# Shaping a minibinder against ribosomal protein bS6

A tyrosine on a loop marks one edge of a binding site on bS6, a protein of the small ribosomal subunit in bacteria. Beside that loop, the target's strands present a patch of nonpolar side chains bordered by charged ones. The binder is an 81-residue protein of four helices.

Target sequence: MNKYELAVVLNVKLEDEERAAAIEKVTGYITRFGGTVTNVDEWGKKRLAYEIQKMKEGFYYFIKFDGDSTTPNELEAHVRIMEPVIRYLCVRQEA

Starting binder sequence: MTKEEKKLFKEIKEKLREIADNRAESDDLDKGEKLYNELIDLVREASKVFKNLKFLDKAHRKLWEGPEQLEEFLEEYEKNQ

All structures and effects on binding described here are computed predictions, not laboratory measurements.

In the starting design, helix 1 rests against the loop tyrosine, target Y50. Helix 2 runs from that loop across target R87, L89 and V91, while helix 3 covers the neighboring strands and reaches the tail at target Q93 and E94. Target residues are always labeled as such, and all others belong to the binder. Each round mutates the best design so far.

## Helices 2 and 3 across the loop and sheet

Round 1 makes E33S+Y36F in helix 2. Think of this pair as a predicted upgrade to binding. E33 lies against target I52, whereas the shorter S33 hydrogen bonds to target R87. F36 keeps the tyrosine's contacts with target A49 and Y50 and adds target R87, whose flat guanidinium group can suit an aromatic neighbor. Farther along, S47 and the backbone of F50 gain hydrogen bonds to target R92, although R44 loses its bond to the backbone of target Y88. A better fit around target R87 may explain the gain, but neither mutation can be credited alone. Both are carried forward.

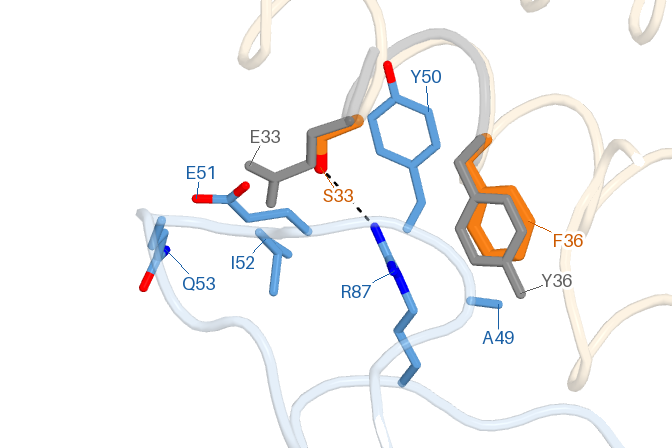
E33S+Y36F near target A49, Y50, I52 and R87, with old side chains in gray, new ones in orange and target residues in blue. Dashes in these pictures mark polar contacts in a single prediction; a bond that most other predictions lack is treated as absent in the text.

Round 2 tries G32F+H60I. For the binder in complex with the target, this change is predicted to reduce affinity greatly. G32 in helix 2 only grazes target Y50, while H60 in helix 3 hydrogen bonds to target E5 and nestles against target F62, L89 and V91. The variant cannot be placed reliably on the target, so its contacts are unknown. Phenylalanine may not fit where glycine sits, or isoleucine may fail to replace histidine's polar ring. The pair is discarded.

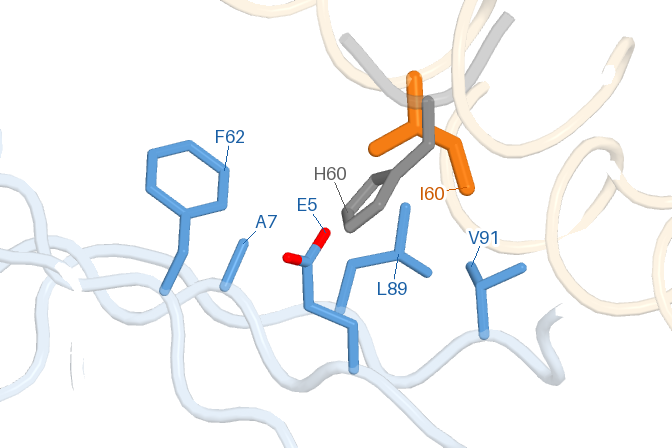
H60I among target E5, A7, F62, L89 and V91.

Round 3 places L53Q+W64F in helix 3. Introduced into this binder, the pair is a large setback for predicted binding. Q53 retains target Q93 and E94 but loses leucine's contact with target R92, and the hydrogen bonds from S47 and F50 to that arginine disappear. F64 still covers target A7, V9, Y60 and F62, but touches target L89 in place of R87. A smaller ring on the sheet and a more polar side chain at the tail could each weaken packing. L53 and W64 stay.

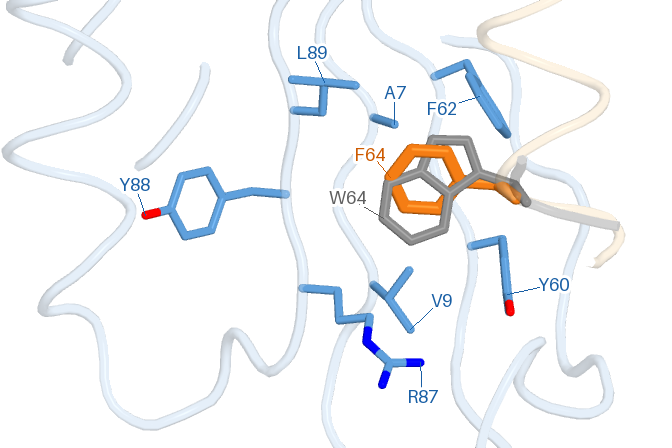
W64F beside target A7, V9, Y60, F62, R87 and L89.

Round 4 gives the R23H+F36W variant, which is expected to associate less readily than the best design so far. In helix 1, R23 leans on target Y50, which the shorter histidine scarcely reaches. W36 keeps target A49 and R87 but also loses target Y50, and S33 no longer bonds to target R87. The pair seems to loosen the hold on the loop, and is dropped.

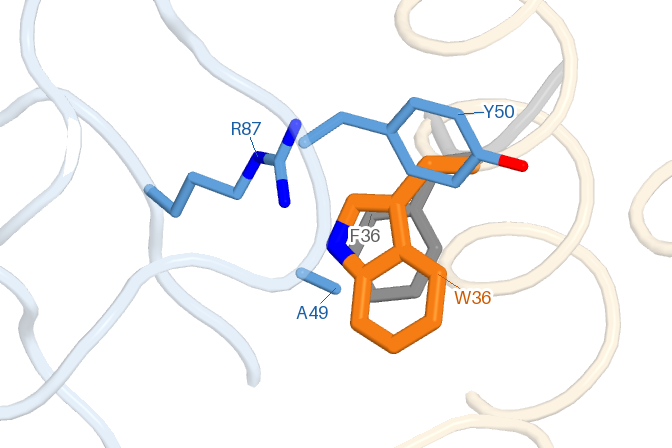
F36W with target A49, Y50 and R87.

## The polar borders of the site

Round 5 makes N37E+R44H in helix 2. Predicted affinity declines steeply from the best design so far. E37 turns a hydrogen bond with target R87 into a salt bridge, while H44 trades a salt bridge with target E76 for a hydrogen bond. S33 loses its own bond to target R87, perhaps displaced by the glutamate. A new charge pair need not pay for the interactions lost around it, and neither mutation is kept.

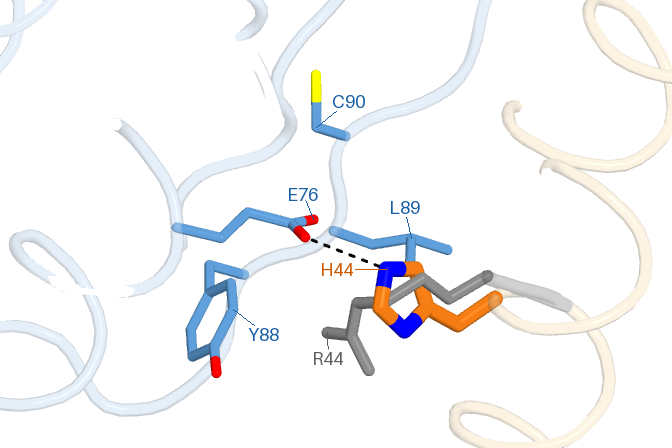
R44H near target E76, Y88, L89 and C90.

Round 6 combines S33E+L53A. Think of it as a downgrade to modelled binding. Restoring glutamate at position 33 removes the hydrogen bond to target R87 and leaves only glancing contacts around the loop. Alanine at position 53 still meets target Q93 and E94 but falls short of target R92, to which S47 also loses its bonds. Either end of the interface could account for the decline, so S33 and L53 both remain.

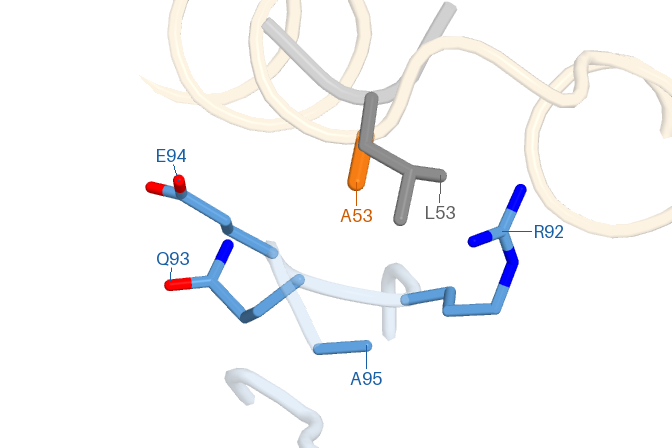
L53A beside target R92, Q93, E94 and A95.

Round 7 tests N22Y+S33N. In the complex, this is computed to be an affinity-reducing change. Y22 in helix 1 settles against target Y50, which N22 only brushes, and N33 preserves serine's hydrogen bond to target R87. However, N37 loses its bond to that arginine, and S47 loses its bonds to target R92. The larger amide at position 33 may disturb the way neighbors share target R87. The pair is set aside.

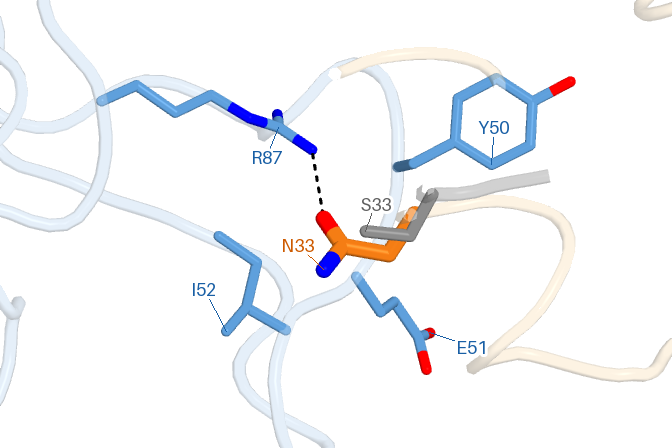
S33N with target Y50, E51, I52 and R87.

## Around the tyrosine loop and the adjoining strands

Round 8 makes E11K+R23K in helix 1. Introduced into this binder, the pair is neutral for predicted binding. Position 11 has no lasting contact with the target in either form, and K23 rests on target Y50 as arginine does. A long, positively charged side chain appears to serve against this ring in either case. The best design so far is unchanged.

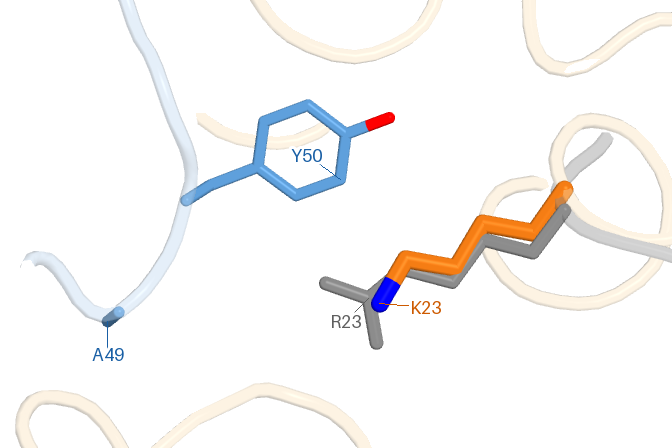
R23K next to target A49 and Y50.

Round 9 produces the S33Y+E65K variant, predicted to associate less readily than the best design so far. Y33 lies against target I52 and gives up serine's hydrogen bond to target R87. Position 65 in helix 3 merely skims target A49 with either charge, while W64 exchanges target V9 for L89. The lost hydrogen bond is a plausible cause, although the charge reversal may contribute. Neither mutation is retained.

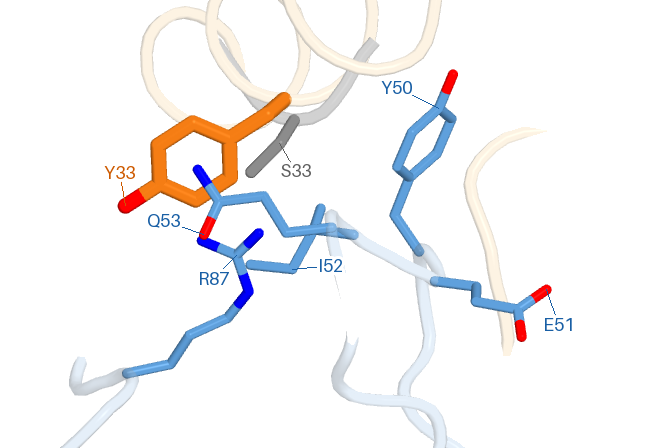
S33Y near target Y50, E51, I52, Q53 and R87.

Round 10 pairs K48Y+W64L. Computed affinity falls far below that of the best design so far. K48 in helix 2 hardly meets the target, whereas Y48 bonds through its backbone to target R92. L64 gains a backbone hydrogen bond to target Y60, but of tryptophan's packing against target A7, V9, Y60, F62 and R87, it keeps only target A7. Together with round 3, this suggests that the broad patch needs a broad ring, though neither round isolates position 64. The pair is rejected.

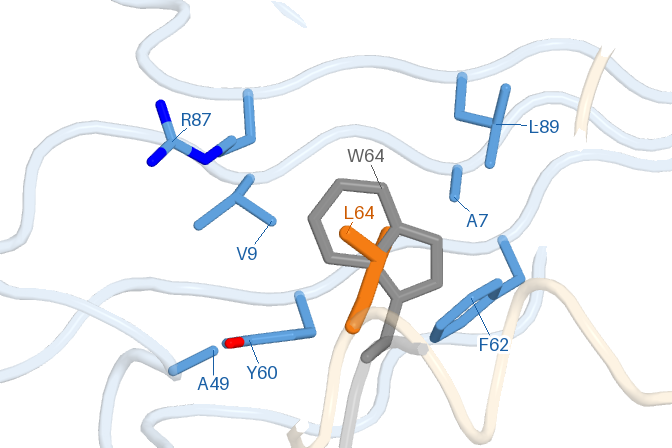
W64L with target A7, V9, Y60, F62, R87 and L89.

Round 11 tries R23S+E65K. Think of this as an expected downgrade to binding. S23 hydrogen bonds to target Y50 instead of lying against it, and K65 loses even the faint contact of E65 with target A49. The bonds from S47 and F50 to target R92 also vanish. A small polar group may be a poor substitute for a long chain against the ring, but E65K, also present in round 9, could share the blame. R23 and E65 stay.

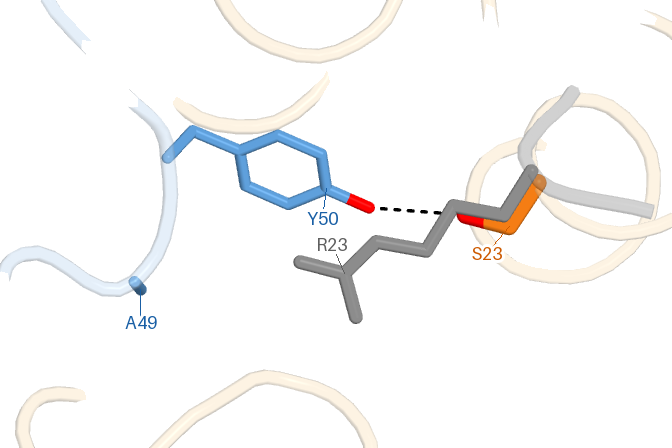
R23S beside target A49 and Y50.

## Along helix 2

Round 12 makes R23Y+I40F. For the bound complex, the change is predicted to lower affinity. Y23 has no stable contact to replace that of arginine with target Y50. I40 sits on target L89, a natural aliphatic pairing, whereas F40 meets target R87 instead. The ring may crowd its neighbors, since S33 loses its bond to target R87, F36 leaves target A49, and R44 loses its salt bridge to target E76. Neither mutation is carried forward.

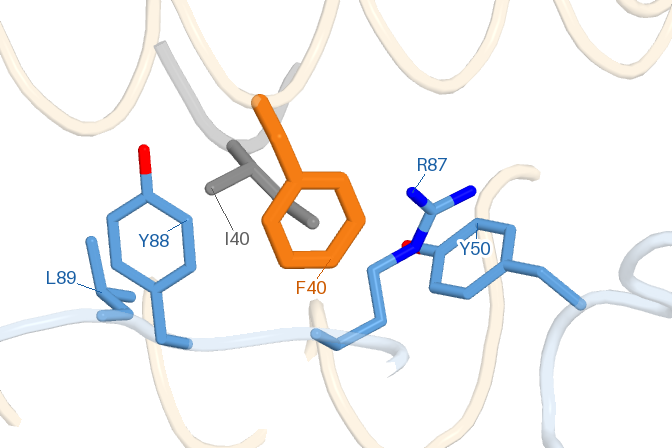
I40F among target Y50, R87, Y88 and L89.

Round 13 brings R44K+S47V. Introduced into this binder, they are a major setback for modelled binding. K44 keeps the positive charge and the contact with target L89, yet forms no salt bridge with target E76. V47 still touches target V91, but has no hydroxyl and makes none of serine's bonds to target R92. I40 and V43 also come away from target L89, suggesting that modest substitutions can alter how the whole helix sits. The pair is discarded.

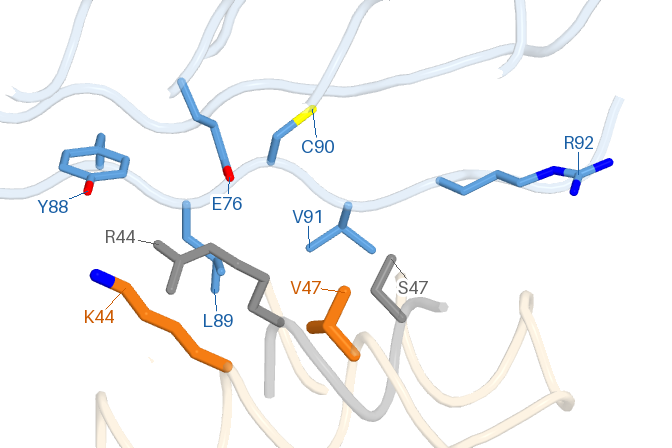
R44K+S47V with target E76, L89, V91 and R92.

Round 14 yields the L29K+S33D variant, which is expected to bind less readily than the best design so far. Position 29 stays at the fringe of the loop, where lysine only brushes target E51. D33 replaces serine's hydrogen bond to target R87 with a salt bridge, and R23 gains bonds to the loop, while S47 loses its bond to the backbone of target R92. These contacts do not readily explain the decline. The best design so far stands.

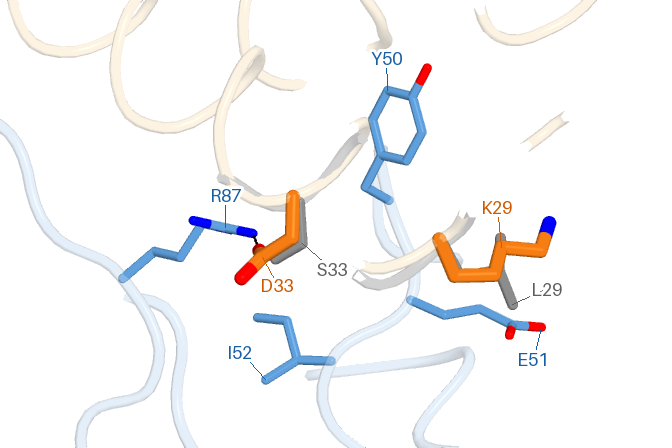
L29K+S33D near target Y50, E51, I52 and R87.

## Helix 3 and the target's tail

Round 15 makes L56I+D57T. Predicted affinity improves over the best design so far. L56 scarcely reaches target R92, whereas I56 fits against the nonpolar target V91. D57 hydrogen bonds to target Q93 but sits near the like charge of target E5. The neutral T57 rests on target Q93 and bonds to the backbone of target E94. Added packing and relief of repulsion are both plausible contributions. Elsewhere, R23 gains hydrogen bonds to target Y50 and the backbone of target A49. S47 and F50 lose their bonds to target R92, so these appear dispensable. Both mutations are carried forward.

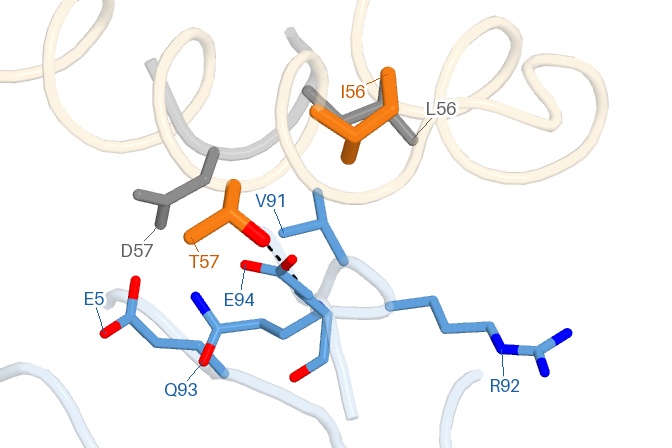
L56I+D57T beside target E5, V91, R92, Q93 and E94.

Round 16 tests L53K+R61K. Think of the pair as a predicted downgrade to binding. K53 keeps leucine's contacts along the tail but brings a positive charge close to target R92. R61 forms salt bridges with target E5 and D41 and touches target W43 and F62, of which lysine retains only target W43. Although K61 avoids the like charge of target K64, the lost bridges and the new repulsion at position 53 probably outweigh that relief. L53 and R61 remain.

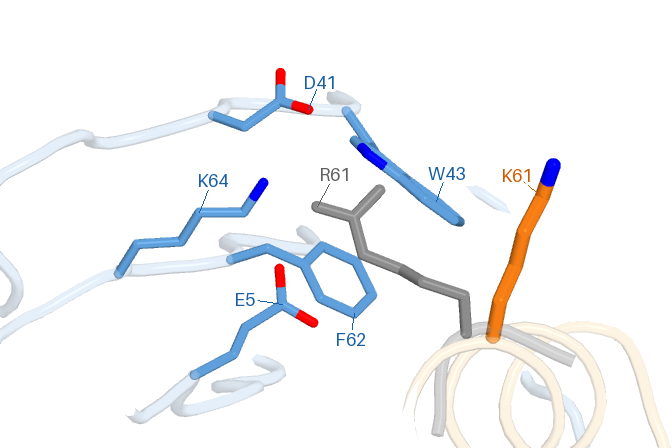
R61K among target E5, D41, W43, F62 and K64.

## The two ends of helix 2

Round 17 combines L29Q+F73Y. For the binder in complex with the target, this is computed to be an affinity-enhancing change. In the best design so far, L29 lies against target E51. Glutamine preserves that contact and adds a hydrogen bond to the same residue's backbone, a suitable partner for an amide. Position 73 in helix 4 has no persistent target contact before or after. The new bond is the likelier explanation, though an indirect effect of Y73 cannot be excluded. Both are kept.

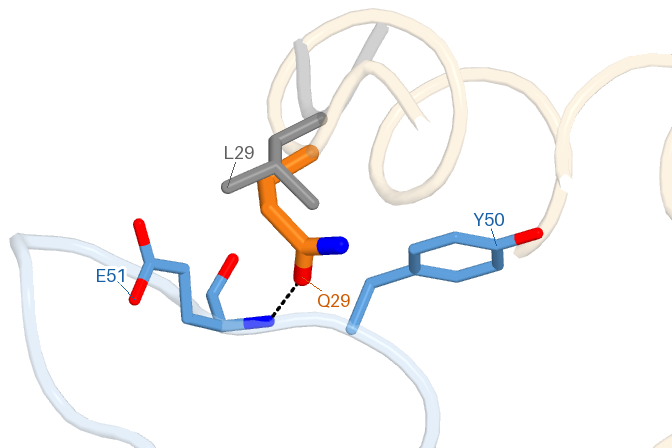
L29Q next to target Y50 and E51.

Round 18 makes R44G+S47N. Introduced into this binder, the pair is a setback for expected binding. Glycine gives up the salt bridge to target E76 and nearly all contact with target L89, and it generally destabilizes helices. N47 stays on target V91 and adds a hydrogen bond to the backbone of target R92, which apparently does not make up the difference. Neither mutation is adopted.

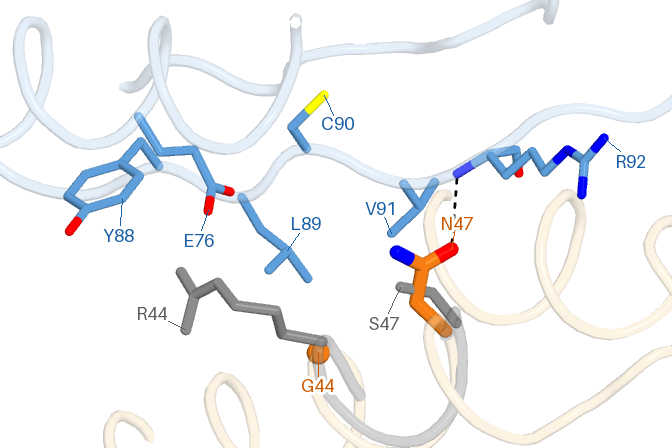
R44G+S47N with target E76, L89, V91 and R92.

## The interface as a whole

The best design overall is the one from round 17, which carries L29Q+E33S+Y36F+L56I+D57T+F73Y. It is predicted to bind far better than the starting design, and its interface is modelled with confidence.

Final binder sequence: MTKEEKKLFKEIKEKLREIADNRAESDDQDKGSKLFNELIDLVREASKVFKNLKFITKAHRKLWEGPEQLEEYLEEYEKNQ

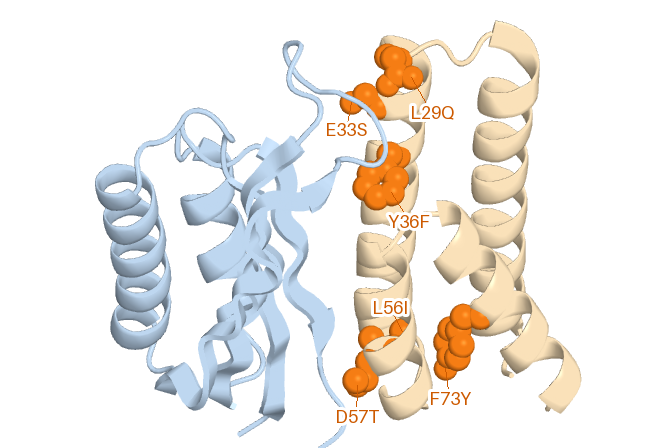
The whole final complex, with the target in pale blue, the binder in pale orange and side chains that differ from the start as orange spheres.

Because the mutations come in pairs, preferences at single positions are inferences. On the sheet, the predictions favor a broad aromatic at W64 over target A7, V9, Y60 and F62, aliphatic side chains at I40, V43 and I56 against target L89 and V91, and a polar ring at H60 that also bonds to target E5. Around this center, they favor arginines at positions 44 and 61 to reach the target's acidic residues. Toward the tail, they favor a small S47, a nonpolar L53 and an uncharged T57.

At the loop, the predictions favor a long cationic side chain at position 23 against target Y50 and an amide at position 29 for the backbone of target E51. Target R87 is best served by the small hydroxyl of S33 together with F36 and N37. The changes to avoid, by the same predictions, are shrinking W64, replacing the salt-bridging arginines even with lysine, adding bulk at positions 32, 33 or 40, placing a positive charge beside target R92, and exchanging the neutral partners of target R87 for acidic ones.